# Editing a nanobody against a terminase small subunit

A tyrosine on a helix, flanked by lysines and glutamates, was the landmark of this site on the terminase small subunit from Eubacteriales. Nanobody variants were built one at a time, each from the current lead, meaning the best design up to that point. Nothing was measured at the bench: the structures and the changes in binding were all computed predictions.

Target: MANKRLNVTRREFSDSYRRHYRLYKNTIGDSKTRRLILFYSVECGLKSLIMKNTGNDTYEKLEKYCKGHGKGELVGHNIKEMLKEVNPRNAFVLKNIELKGSGGSVEPKKFNEMWRYGVAVADAREEEKAEYTLAKIAEWLNTRL

Starting nanobody: DVQLVESGGGLVQAGGSLRLSCAASGFTLSKYSMYWGRQAPGKGREWVSDIFRDGDDTYYASSVKGRFTISRDNAKNTLYLQMNNLKPEDTALYYCVKMFGGLTGDRSIVWGQGTQVTVSS

The two are predicted to dock like this:
Amino acid sequence: MANKRLNVTRREFSDSYRRHYRLYKNTIGDSKTRRLILFYSVECGLKSLIMKNTGNDTYEKLEKYCKGHGKGELVGHNIKEMLKEVNPRNAFVLKNIELKGSGGSVEPKKFNEMWRYGVAVADAREEEKAEYTLAKIAEWLNTRL
Amino acid sequence: DVQLVESGGGLVQAGGSLRLSCAASGFTLSKYSMYWGRQAPGKGREWVSDIFRDGDDTYYASSVKGRFTISRDNAKNTLYLQMNNLKPEDTALYYCVKMFGGLTGDRSIVWGQGTQVTVSS
């Protein structure tokens, strides 16, 4: 028997995108937390747009659709793959971010972990560029949802 | 008062060129990331090109790459979009957008009203 998980609706995802984006714009200070909020706003908005485009009005239906089409990345945190799905011309560029010292780099699908834990990055400007791109995506989502 | 005023649109034949301007007032343009967007009749808004604060990174939508060039003149506090080899599908209302500045934490977003570009075949 599988664990019960939340069967979020398309509207609940879009409402969460709007709520998190409004909170992001109103959050002063703590750049890591503000960016984490923005990440989840964009993730919710992208999932809602994918659900809208595929005609799947609940997350369970979307998961079944994705499994049947080899698109499992669309139901996780891989916002880069979600962007490719809804914006195939790749109008938004999210680059890996190098960590301080010998820590390697972080892919966009793990930016939520990077900001959740406050991991030090090599160049703070790259976090700014990622935040800028995520905010641009959030503005674009408002024109599609 | 933050304002963005676009100009330089008009009617042009396919293959022609136009240069759009976005005059900024109420802020120092070079401290903010900026972009050009467009909206064709009956279509959603489309991102066209952006320039990161300080002017060292630029990006373009694939549909305009190689034909359009974003730039700015800090002395005039003005953003530009040079559009070459224009096609009928470039017909749209073009607008500039102020995003946020890195050091200030200012996340306010301001939109210009736009300038119409019409490309005839």

Numbering runs sequentially along each chain and follows no antibody scheme. All edits were made in the binder.

## D50K and F52Y

In CDR2, Asp50 hydrogen-bonded to the target's Tyr132 and formed a salt bridge with its Lys136. Phe52 lay against target residues Arg125, Glu128, Lys129 and Tyr132. Together the edits were predicted to be strongly deleterious, and no reliable pose emerged. A lysine facing Lys136 probably turned attraction into repulsion, though F52Y may have contributed.

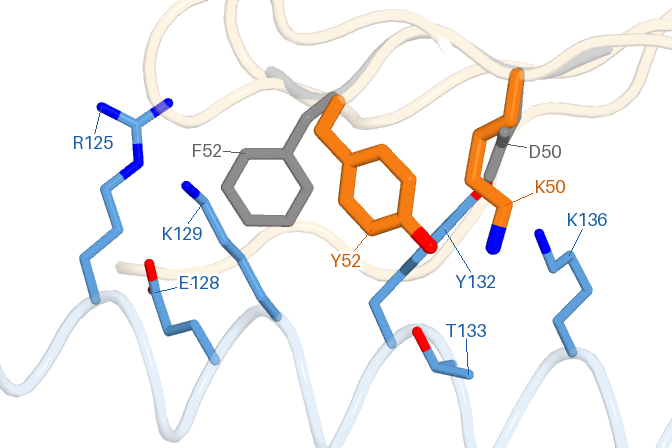
D50K and F52Y overlaid on the lead's pose near target Lys129, Tyr132 and Lys136, with old side chains gray, new ones orange and target residues blue. The close-ups each come from a single predicted structure, whose polar contacts are dashed; the description keeps to bonds found in a majority of the models.

## S33L

Ser33 in CDR1 rested against the target's Tyr132. With leucine, the modelled interaction got weaker and the binder's placement became uncertain. A bulky, nonpolar branch may fit poorly beside that ring.

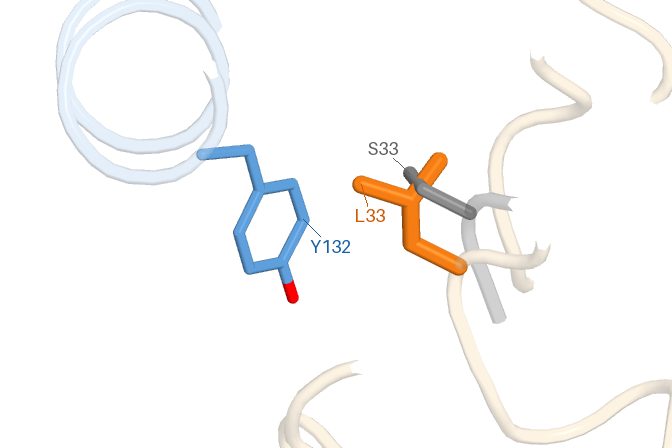
S33L beside target Tyr132.

## F52D, Y59V and M99K

Besides Phe52, this variant changed CDR2's Tyr59, which grazed the target's Lys95, and CDR3's Met99, which covered target Tyr132, Ala135 and Lys136. The set was predicted to weaken binding greatly and gave no trustworthy complex. Putting charges at two hydrophobic contacts was a plausible cause.

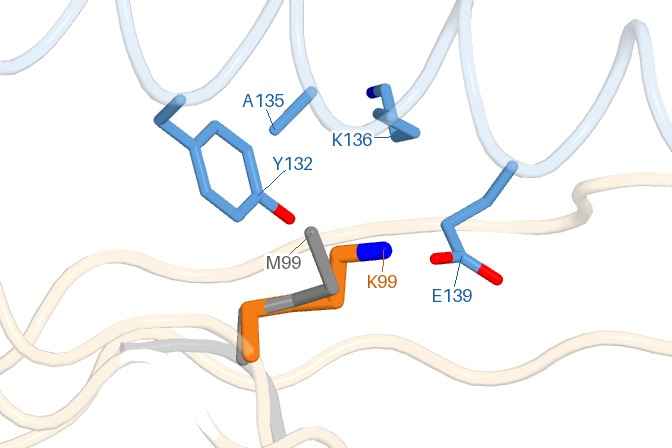
M99K overlaid on the lead's pose near target Tyr132, Ala135, Lys136 and Glu139.

## F52H

Here only Phe52 changed, on the target patch from Arg125 to Tyr132. Histidine was predicted to be harmful. Its contacts could not be assigned, but a smaller, more polar ring probably covered the tyrosine and the neighboring side-chain stems less well.

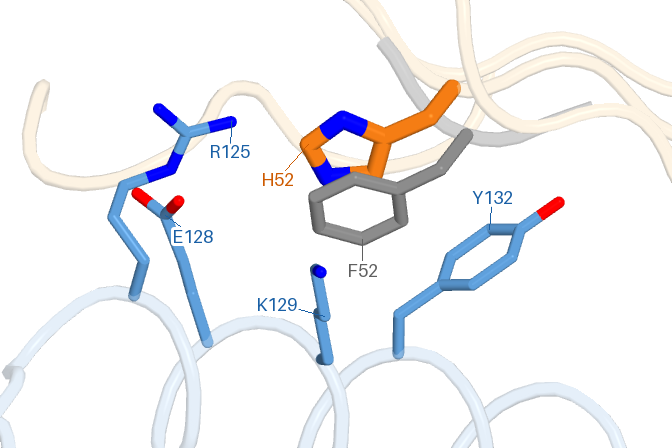
F52H among target Arg125, Glu128, Lys129 and Tyr132.

## D54E

Asp54 in CDR2 only brushed the target's Arg125. Lengthening it was predicted to be neutral, and the edit was not kept. Glu54 found no steady partner, and a new salt bridge between binder Glu46 and target Arg89 brought no evident gain.

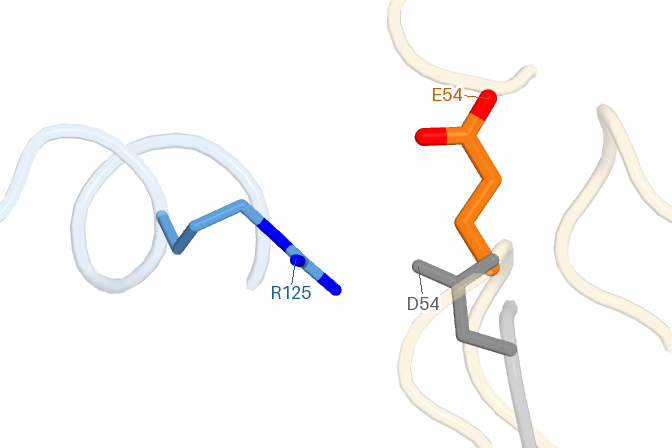
D54E near target Arg125.

## G102A and R107H

In CDR3, Gly102 skimmed the target's Glu128. Arg107 hydrogen-bonded to the backbone of target Tyr24 and Thr27, while leaning on Tyr24 and the like-charged Arg34. The pair was predicted to be harmless but no help, so the lead stood. Ala102 met Glu128, and His107 touched target Ile28 and hydrogen-bonded to Arg34, perhaps offsetting the lost backbone bonds.

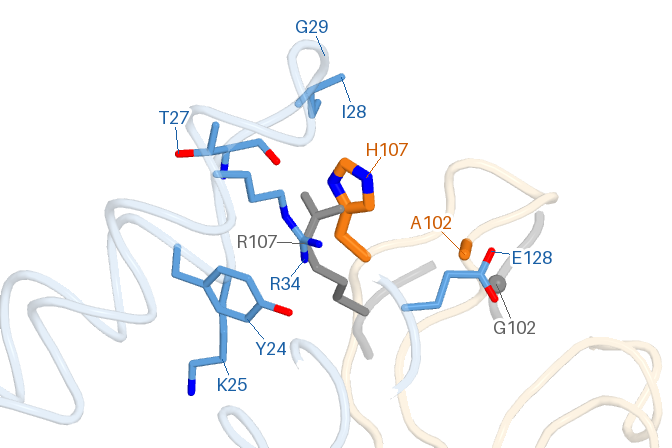
G102A and R107H with target Tyr24, Thr27, Ile28, Arg34 and Glu128.

## M99E

Met99 spanned the target's Tyr132, Ala135 and Lys136. This single edit made the modelled interaction much weaker and left no dependable pose. Despite the nearby lysine, the spot seemed to need nonpolar packing, and burying a carboxylate is costly.

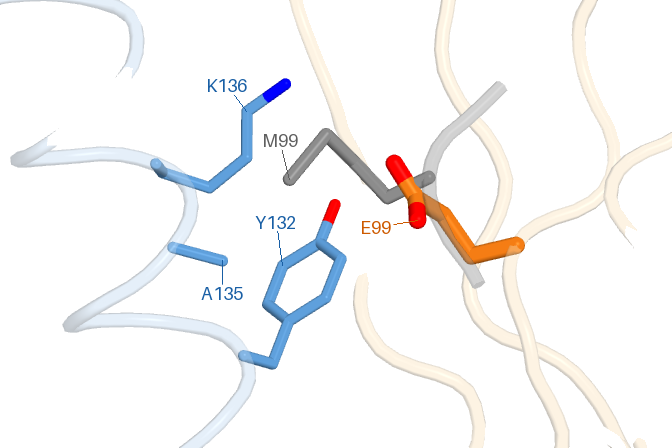
M99E against target Tyr132, Ala135 and Lys136.

## R53S, D57Y and R107F

In CDR2, Arg53 formed a salt bridge with target Glu128 and a backbone hydrogen bond with Arg125, while Asp57 paired with target Lys129. Arg107 held the target backbone at Tyr24 and Thr27. Replacing all three was predicted to be deleterious, with the docking unresolved. The loss of these polar links may explain it, but no single edit could be blamed.

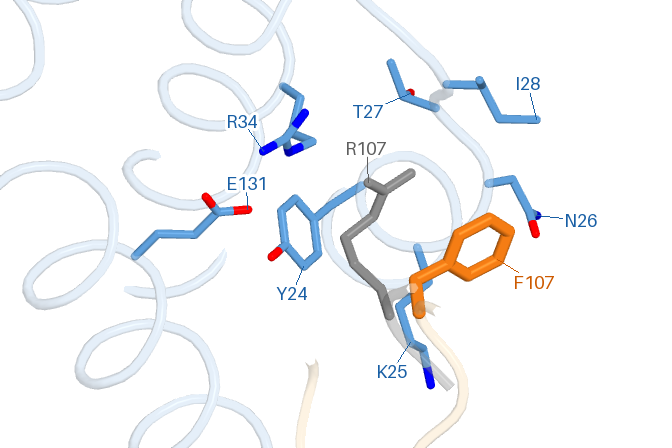
R107F overlaid on the lead's pose near target Tyr24, Thr27 and Arg34.

## F100I

Phe100 in CDR3 sat on the target's Glu131, Tyr132 and Ala135. Isoleucine was predicted to strengthen binding, and this variant became the current lead. Ile100 touched the same residues, so the contacts did not explain the gain. Its compact shape may simply have suited the helix better.

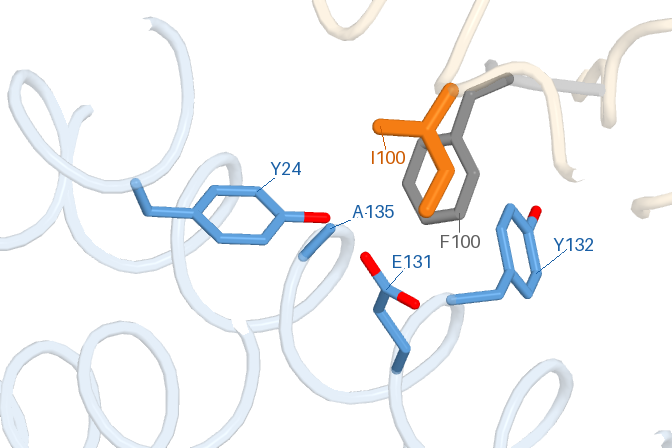
F100I with target Tyr24, Glu131, Tyr132 and Ala135.

## S33N and D56S

Ser33 still met target Tyr132. CDR2's Asp56, originally salt-bridged to target Arg125, hardly reached it in this lead. The modelled interaction stayed about the same, and the variant was set aside. Asn33 kept the tyrosine contact and Ser56 hydrogen-bonded to Arg125. Since asparagine resembles leucine in shape, polarity may matter at position 33.

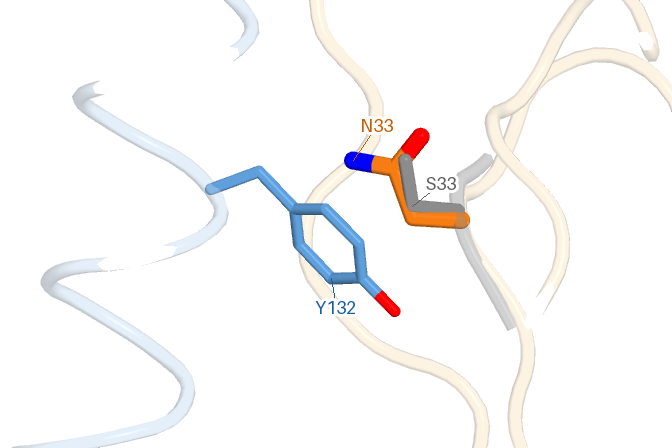
S33N beside target Tyr132.

## M99F, R107T and I109H

In CDR3, Met99 now reached from target Tyr132 to Glu139, Ile109 also touched Glu139, and Arg107 retained its backbone bonds. These edits were predicted to be very harmful, and the binder had no settled position. Crowding by a rigid ring at 99 and loss of arginine's reach were both possible causes.

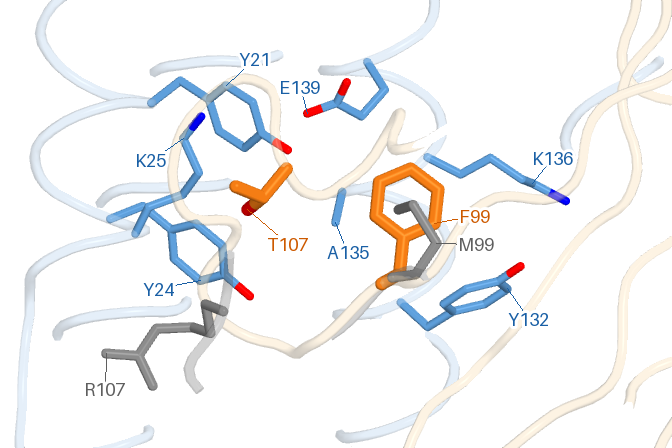
M99F and R107T overlaid on the lead's pose near target Tyr24, Tyr132, Lys136 and Glu139.

## F52Y, R53V and Y59F

Phe52 contacted target Arg125, Glu128 and Lys129. Binder Arg53 paired with that glutamate, and Tyr59 grazed the lysine. Predicted binding fell sharply, without a credible pose. Both variants containing F52Y thus fared badly, which cast suspicion on the added hydroxyl, although it was never tested alone.

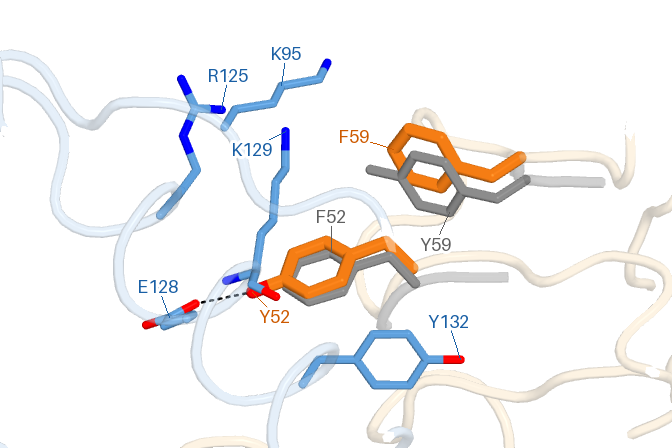
F52Y and Y59F with target Lys95, Arg125, Glu128, Lys129 and Tyr132.

## I100S, R107F and I109N

Ile100 lay on target Glu131, Tyr132 and Ala135, Ile109 on Glu139, and Arg107 on the patch around Tyr24. The combination was predicted to be severely deleterious. No reliable structure resulted, but the edits probably removed hydrophobic packing and hydrogen bonds at once.

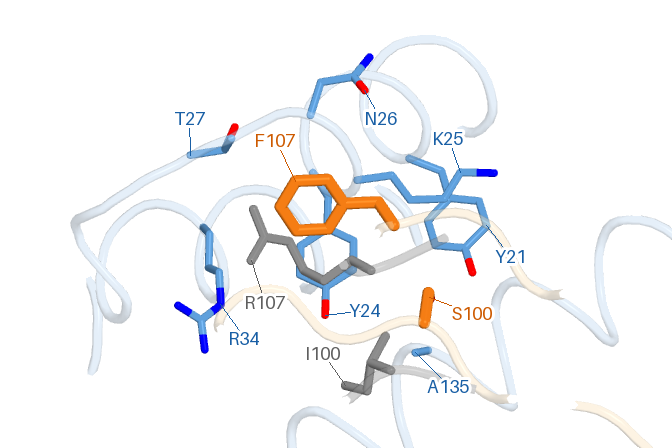
I100S and R107F overlaid on the lead's pose near target Tyr24, Thr27, Arg34 and Ala135.

## S33N, R53Y and D56S

Ser33 touched target Tyr132, and Asp56 brushed target Arg125. Arg53 paired with target Glu128 but sat near the positive charge of Arg125. The variant was predicted to be beneficial, and all three edits were carried forward.

Tyr53 lay against Glu128 and hydrogen-bonded to it. Asn33 stayed on Tyr132, Ser56 made only glancing contacts, and binder Phe52 regained Tyr132. Because S33N and D56S had been neutral on the same lead, R53Y appeared decisive in this background, perhaps by engaging Glu128 without repelling Arg125.

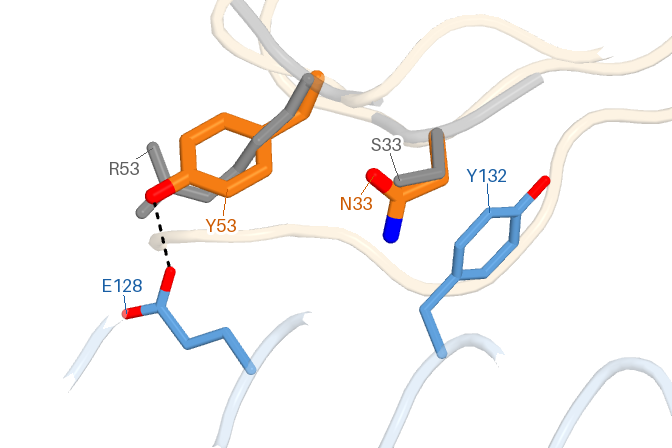
R53Y and S33N with target Glu128 and Tyr132.

## M34Y and D54W

Met34 in CDR1 scarcely touched target Tyr132, while Asp54 by now formed a salt bridge with target Arg125. The modelled interaction got stronger, making this the current lead.

Tyr34 made a backbone hydrogen bond to Tyr132, and Trp54 spread across target Arg125, Glu128 and Lys129. Binder Tyr35 gained contact with target Lys136, and binder Tyr59 hydrogen-bonded to Lys129. Meanwhile, Phe52 and Tyr53 lost their packing against target Glu128, as did Met99 against Glu139. A broad indole over long side-chain stems may have outweighed the salt bridge, but neither edit was isolated.

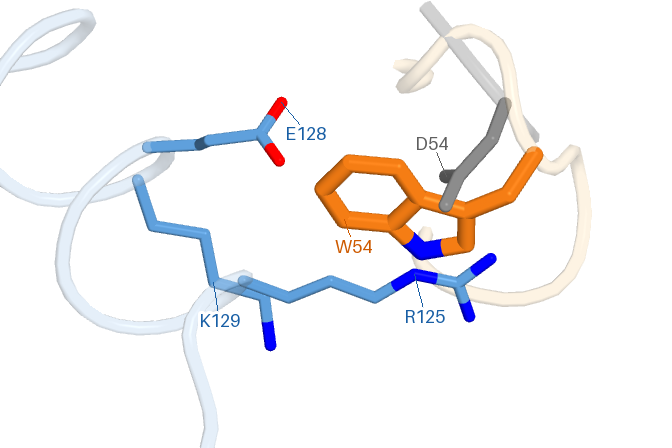
D54W with target Arg125, Glu128 and Lys129.

## Y35M

Tyr35 in CDR1 leaned on the target's Lys136. Methionine was predicted to be neutral and was not adopted. It made the same contact, suggesting that the ring was dispensable.

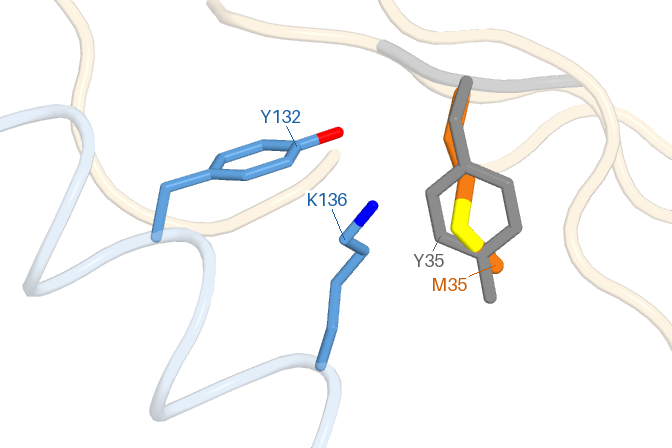
Y35M near target Tyr132 and Lys136.

## The final design

The best design carried S33N, M34Y, R53Y, D54W, D56S and F100I. It was predicted to bind far better than the start, with a confidently modelled interface.

Final nanobody: DVQLVESGGGLVQAGGSLRLSCAASGFTLSKYNYYWGRQAPGKGREWVSDIFYWGSDTYYASSVKGRFTISRDNAKNTLYLQMNNLKPEDTALYYCVKMIGGLTGDRSIVWGQGTQVTVSS

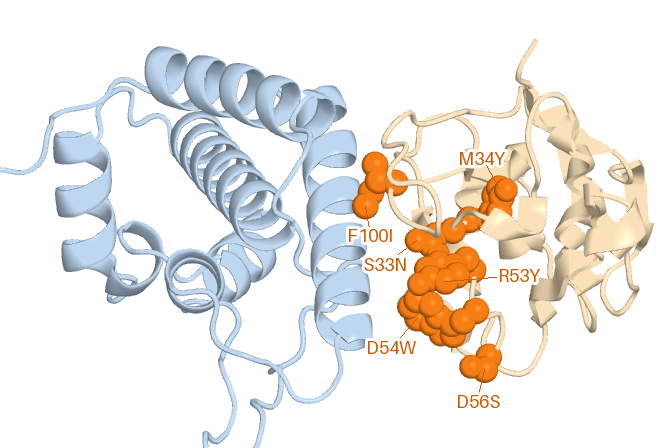
The final complex, with the target pale blue, the binder pale orange and side chains that differ from the start as orange spheres.

## What this target wants

The predictions favored nonpolar cover around the target's Tyr132 and Ala135, supplied by binder Phe52, Met99 and Ile100, with a small polar residue at 33. Framework Trp47, never edited, covered target Phe92, Lys136 and Trp140. Over target Arg125, Glu128 and Lys129, the favored design placed aromatics at 53 and 54.

It also retained binder Asp50 and Asp57 opposite target Lys136 and Lys129, respectively, and a hydrogen-bonding side chain at 107, although these were only ever changed alongside other edits. Binder positions 35, 56 and 102 tolerated the replacements tried.

The clearest things to avoid, each predicted to weaken binding on its own, were glutamate at 99, histidine at 52 and leucine at 33. Although this surface was rich in charges, the predictions favored keeping the binder's central packing residues hydrophobic.